Scientist: The target is a YdhG-like domain-containing protein from Bremerella.

Target sequence: MGNRRPSGVFSPKDLLADFPLSVRDTAQSLRKLVKEAVPDVREKAYPGWRIIGYRQSFYFAFIQPKADHVRLGFQWGTRLPDEEGLLEGEELSHIRYVPFESALDIPVDSITRLVQYASCHK

Starting antibody Fv, numbered sequentially along each chain: VH: EVQLQQSGVELVRAGSSVKMSCKASGYTFTGFAYNWVKQRPGQGLEWIGYNNALFELLAYNEKFKGKTTLTVDKSSSTAYMQLRSLTSEDSAVYFCARTDPRQDGIAFDYWGQGTTLTVSS VL: DIQMTQIPSSLSASLGDRVSISCRASQDIYKYLNWYQQKPDGTIKLLIYFASSLFSGVPSRFSGSGSGTDYSLTISNLEQEDIATYFCQQSFGTTPTFGGGTKLEIK

Colleague: All structures and binding outcomes here are computed predictions, with no assay behind them.

Scientist: What happens with VH L54F/T99I and VL S53N/T94Q together?

Colleague: The variant is predicted to strengthen binding and becomes the template. In CDR-H2, F54 keeps leucine's backbone hydrogen bonds to target Q75 and H94, and adds packing against Y59 and Q75. VH I99 still touches target W49, now joined by VH L57. VL Q94 lies against target R50 as threonine did, and VL 53 makes no steady contact either way. The new aromatic packing may help, but this variant cannot separate the mutations.

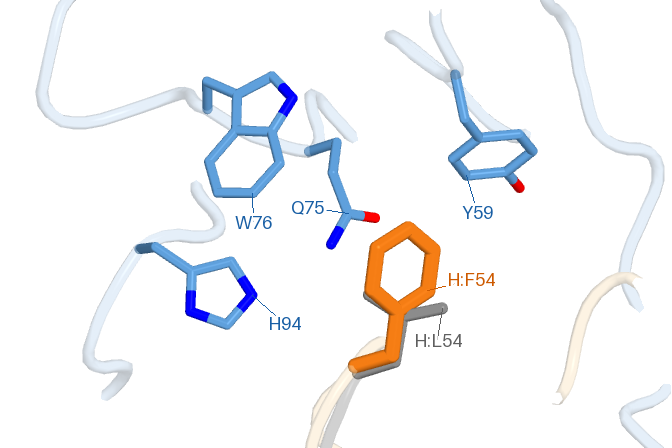
VH L54F beside target Y59, Q75, W76 and H94, with the old side chain gray, the new one orange and target residues blue. In every panel, a dashed line is a polar contact in that particular model; the description keeps to bonds found in a majority of the models.

Scientist: What about VH R102D, in CDR-H3?

Colleague: Predicted affinity decreases. The arginine only grazes target K44 and Y46, whereas aspartate forms a salt bridge with target R55. That looks favorable, so the contacts don't explain the loss.

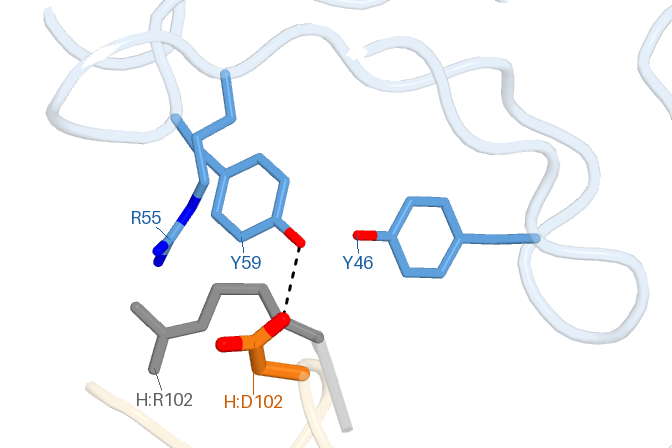
VH R102D with target Y46, R55 and Y59.

Scientist: And reverting VL 94 with Q94T?

Colleague: Predicted binding is essentially unchanged, and the template keeps Q94. Both side chains rest against target R50, so this CDR-L3 position probably contributes little to the earlier gain.

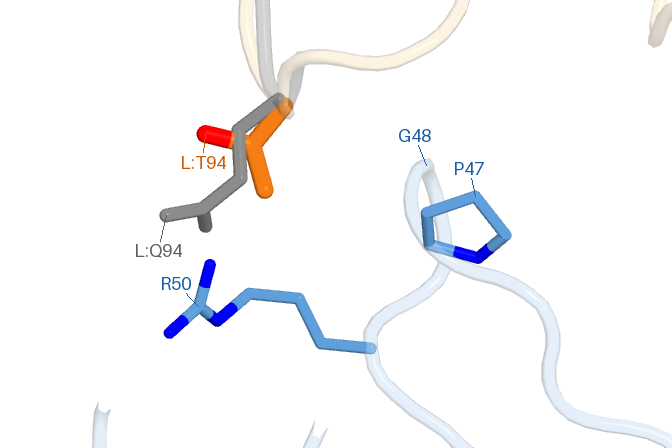
VL Q94T with target P47, G48 and R50.

Scientist: How does VH N52D/F55M/I106R with VL Y30R fare?

Colleague: It is a much poorer predicted binder, and its pose shifts. New contacts do appear: VH D52 hydrogen-bonds to target W49, VH M55 adds target Y59 and F62, and VL R30 leaves target G8, V9 and F10 for a salt bridge with D18. But VH R106 moves off W49 and close to the like-charged target R50, while VH A33, I99 and P101 lose contacts with W49. Repulsion and a looser hold on that tryptophan are plausible causes, though no single mutation can be blamed.

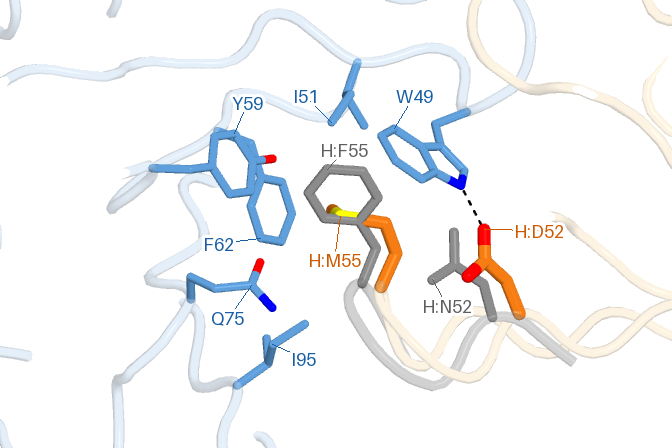
VH N52D/F55M with target W49, I51, Y59 and F62.

Scientist: What does VL Y32R do, in CDR-L1?

Colleague: Predicted affinity holds about level, so the template stays. Tyrosine's packing on target P47 gives way to a hydrogen bond from arginine to the target G8 backbone. VL K31 also reaches target S7 and G8, and VL F50 reaches G8. The gains may simply offset the loss.

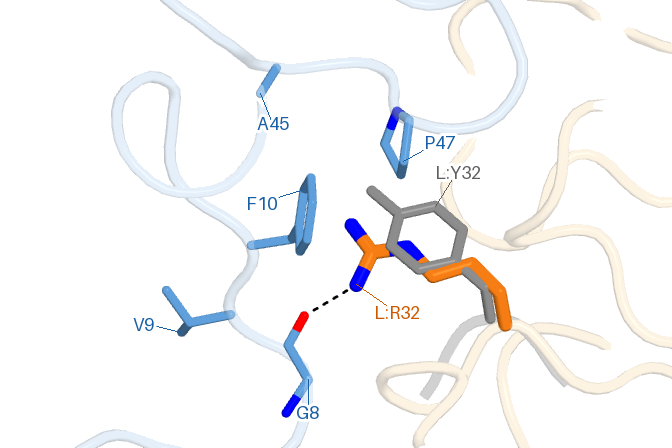
VL Y32R with target G8, V9, F10 and P47.

Scientist: Take VH F54W with VL Y30F/Y32K/F92L.

Colleague: That is predicted to impair binding severely. VH W54 keeps its predecessor's contacts and adds target W76. VL F30 stays on target G8, V9 and F10. VL K32 and L92 both touch target F10 and P47, and L92 gains a backbone hydrogen bond with G48. Only VH L57 loses a contact, with target W49, which hardly explains so large a drop. The loss of aromatic rings at VL 32 and 92 may matter, but neither is isolated here.

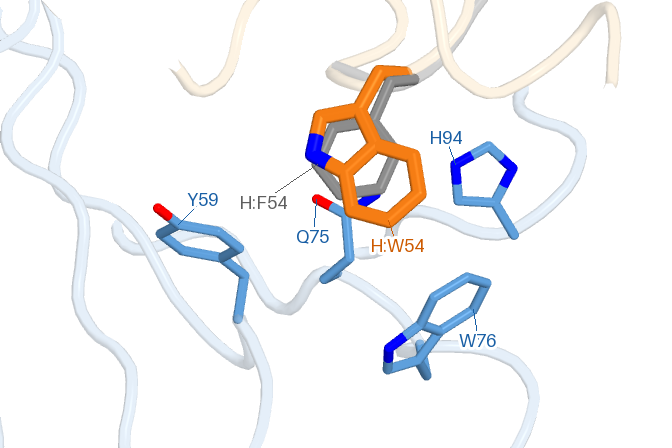
VH F54W with target Y59, Q75, W76 and H94.

Scientist: What about VH E56N, in CDR-H2?

Colleague: It is predicted to weaken binding. Glutamate lies along the target loop from L92 to I95, hydrogen-bonding to the backbone of S93, H94 and I95 and to the S93 and H94 side chains. Asparagine retains only packing on L92. Shorter and uncharged, it probably cannot replace a carboxylate that accepts hydrogen bonds from several directions.

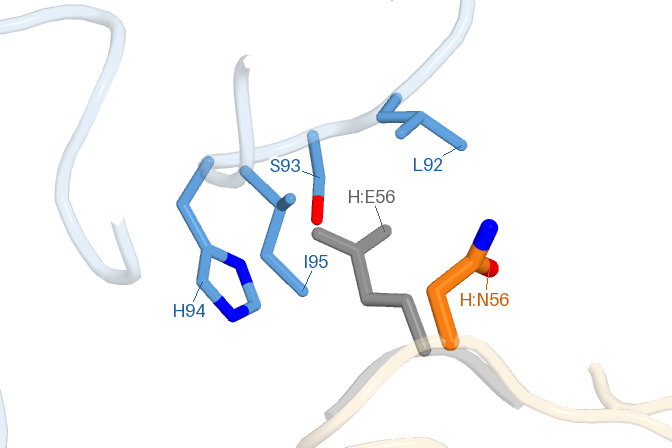
VH E56N with target L92, S93, H94 and I95.

Scientist: And VL Y30N?

Colleague: This is a poorer predicted binder. The CDR-L1 tyrosine covers target G8, V9 and F10, which asparagine scarcely reaches. That largely nonpolar loop seems to suit a broad ring better than a small amide.

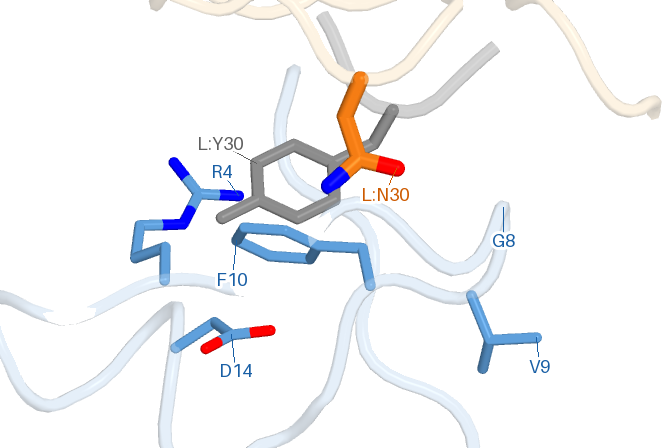
VL Y30N with target G8, V9 and F10.

Scientist: What comes of VH A33K/N52F/P101L with VL F92M?

Colleague: Predicted affinity decreases sharply, and the complex cannot be modelled reliably. In the template, VH A33, N52 and P101 all touch target W49, while VL F92 lies on target F10 and P47. Larger side chains might crowd the tryptophan, but without a dependable pose that is conjecture.

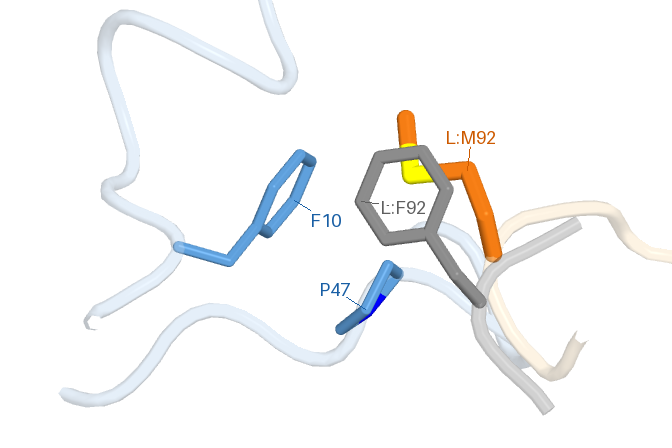
VL F92M with target F10 and P47.

Scientist: How about VH P101G alone?

Colleague: The mutation is predicted to impair binding. Proline packs against target W49 and hydrogen-bonds to it through its backbone, while glycine hardly meets it. The pose shifts: VH L57 and I106 leave W49, and VH D104 loses its salt bridge with target K44. New contacts from VH L57 to target I51 and VH K74 to target H94 apparently don't compensate. Proline's ring likely provides both packing surface and a stiffer CDR-H3.

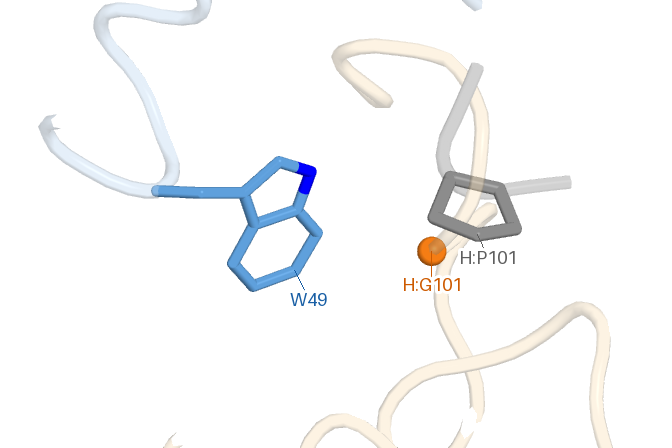
VH P101G with target W49.

Scientist: What if VH F54L restores the original leucine?

Colleague: Predicted affinity decreases. The backbone hydrogen bonds to target Q75 and H94 survive, but the packing on Y59 and Q75 disappears. This isolates position 54 and supports a role for phenylalanine in the first variant's gain.

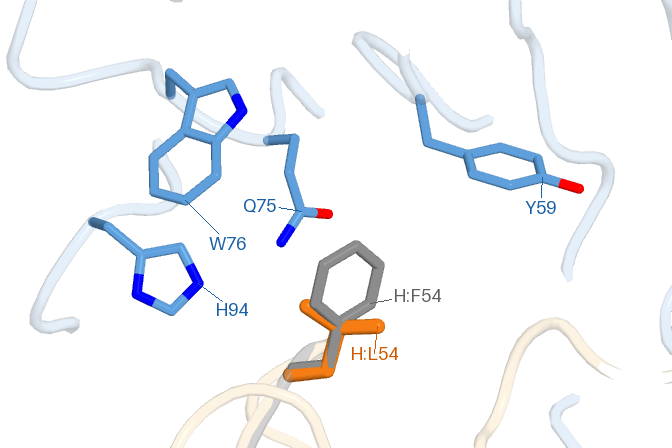
VH F54L with target Y59, Q75, W76 and H94.

Scientist: And VH F54M?

Colleague: Methionine is predicted to weaken binding too. It keeps the backbone hydrogen bonds and reaches target Y59, but doesn't pack on Q75. A flat ring seems to fit here better than a flexible hydrophobic chain.

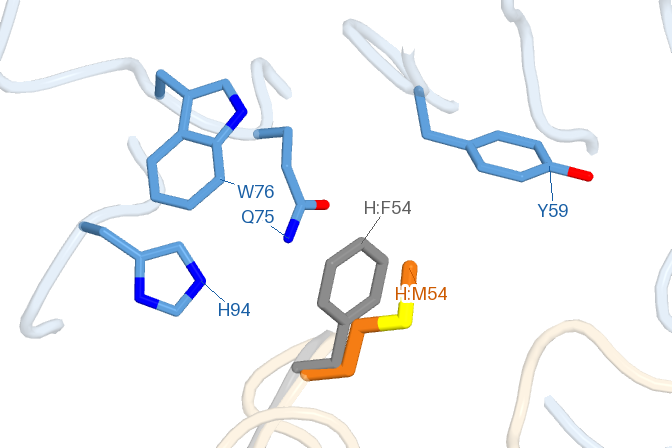
VH F54M with target Y59, Q75, W76 and H94.

Scientist: What does VH E56K do?

Colleague: It makes a far poorer predicted binder. Lysine touches target H94 and I95 but makes none of glutamate's hydrogen bonds. Backbone NH groups need an acceptor, and lysine offers a positively charged donor, which may be why it fares worse than asparagine.

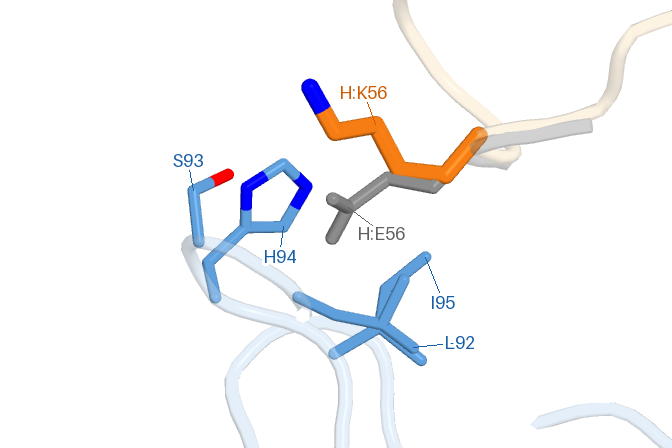
VH E56K with target L92, S93, H94 and I95.

Scientist: What about VH I106D, in CDR-H3?

Colleague: It is predicted to improve binding, and this variant becomes the template. Isoleucine packs on target W49, whereas aspartate only brushes K44, Y46 and P47. Elsewhere, VH F55 gains target Y46 and Q75, and VH L57 gains I51. VH P101 loses its backbone hydrogen bond to target W49 and now bonds to K44 and Y46. The benefit may come from this resettling, or from a negative charge near the target's basic residues, though D106 forms no salt bridge.

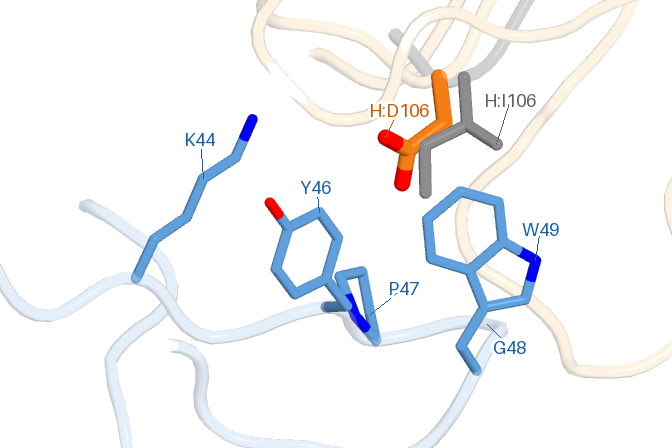
VH I106D with target K44, Y46, P47 and W49.

Scientist: And VH F54Y/F55S/P101L with VL G93A?

Colleague: The combination is predicted to weaken binding greatly, with no trustworthy pose. It alters VH F54 against target Y59 and Q75, removes the VH F55 ring from target Y46, W49, I51, F62 and Q75, and replaces VH P101 beside Y46 and W49. VL G93 only skims target G48. Lost central packing is a reasonable suspect, but the mutations can't be disentangled.

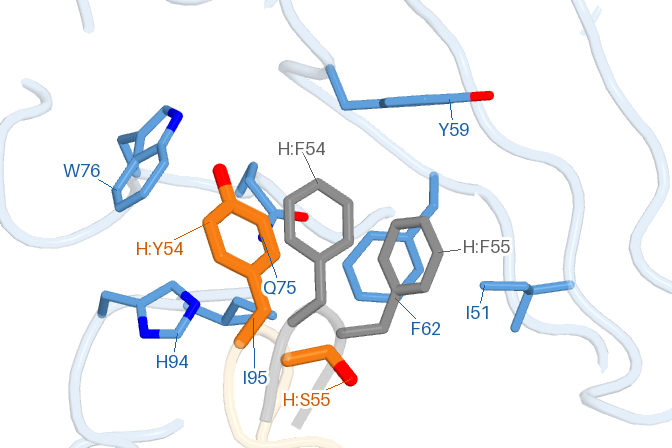
VH F54Y/F55S laid onto the template's pose, with target I51, Y59, F62 and Q75.

Scientist: How does VH F55Y fare by itself?

Colleague: Predicted affinity decreases. Tyrosine keeps target I51 and F62 but loses Y46, W49 and Q75. VH F54 and E56 each lose a hydrogen bond to target H94, and VH L57 leaves I51. The added hydroxyl probably fits poorly in this mostly hydrophobic site and nudges CDR-H2.

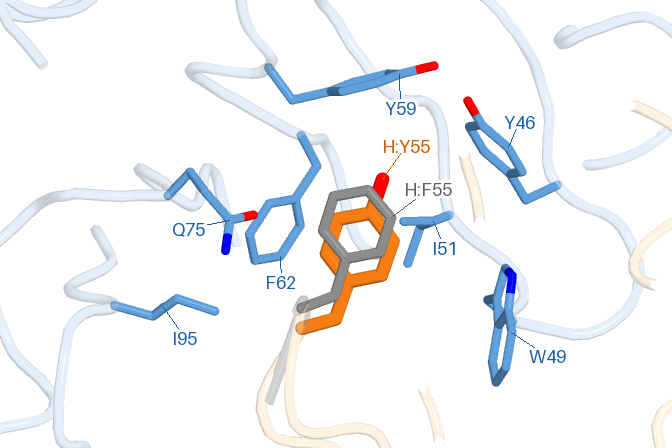
VH F55Y with target Y46, W49, I51, F62 and Q75.

Scientist: And VH Y50G?

Colleague: It is a poorer predicted binder. The CDR-H2 tyrosine packs against target W49, glycine makes no lasting contact, and VH A33 loses W49 as well. Removing the ring likely takes away one wall of the pocket around the tryptophan.

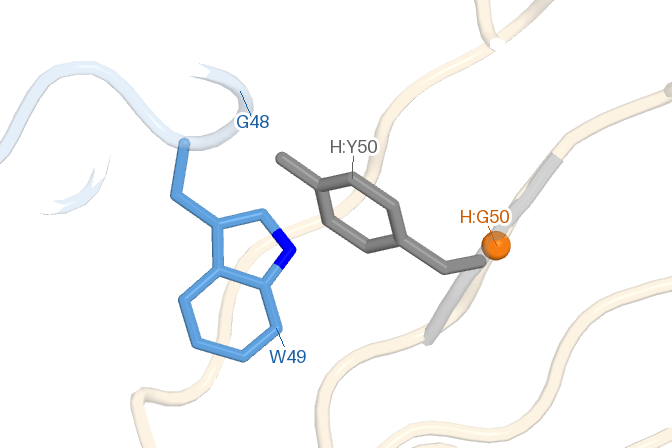
VH Y50G with target G48 and W49.

Scientist: Which design is best overall?

Colleague: The template carrying VH L54F/T99I/I106D and VL S53N/T94Q. It is a much better predicted binder than the start, with a confidently modelled interface.

Its sequence: VH: EVQLQQSGVELVRAGSSVKMSCKASGYTFTGFAYNWVKQRPGQGLEWIGYNNAFFELLAYNEKFKGKTTLTVDKSSSTAYMQLRSLTSEDSAVYFCARIDPRQDGDAFDYWGQGTTLTVSS VL: DIQMTQIPSSLSASLGDRVSISCRASQDIYKYLNWYQQKPDGTIKLLIYFASNLFSGVPSRFSGSGSGTDYSLTISNLEQEDIATYFCQQSFGQTPTFGGGTKLEIK

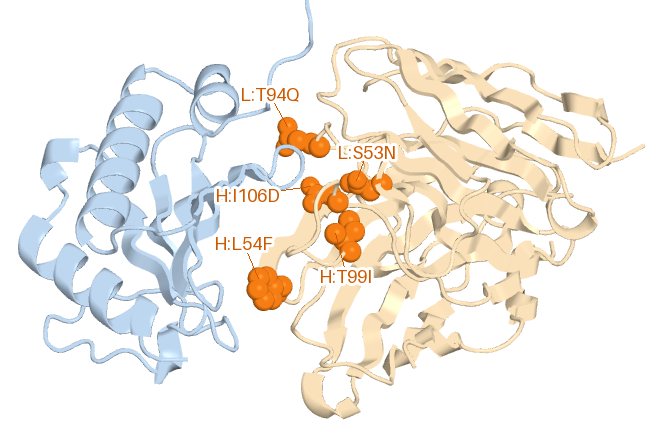
The final complex, with the target pale blue, the binder pale orange and side chains that differ from the start as orange spheres.

Scientist: So what does this target want from a binder?

Colleague: The predictions favor a snug pocket around target W49, lined by VH A33, Y50, N52, F55, L57, I99 and P101, with the tyrosine and proline rings preserved. They favor phenylalanine at VH 54 against target Y59 and Q75, phenylalanine at VH 55 in the hydrophobic site beside it, and glutamate at VH 56 to grip the target's S93 to I95 loop. In CDR-H3, arginine is preferred to aspartate at 102 and aspartate to isoleucine at 106, while D104 pairs with target K44. VL Y30 and F92 cover target F10, with a large side chain preferred at 30, and VL 32 and 94 tolerate the single swaps tried.

The predictions argue against lysine or asparagine at VH 56, a hydroxyl on the VH 55 ring, leucine or methionine at VH 54, and glycine at VH 50 or 101. More tentatively, they discourage extra bulk around target W49 and positive charge near target R50.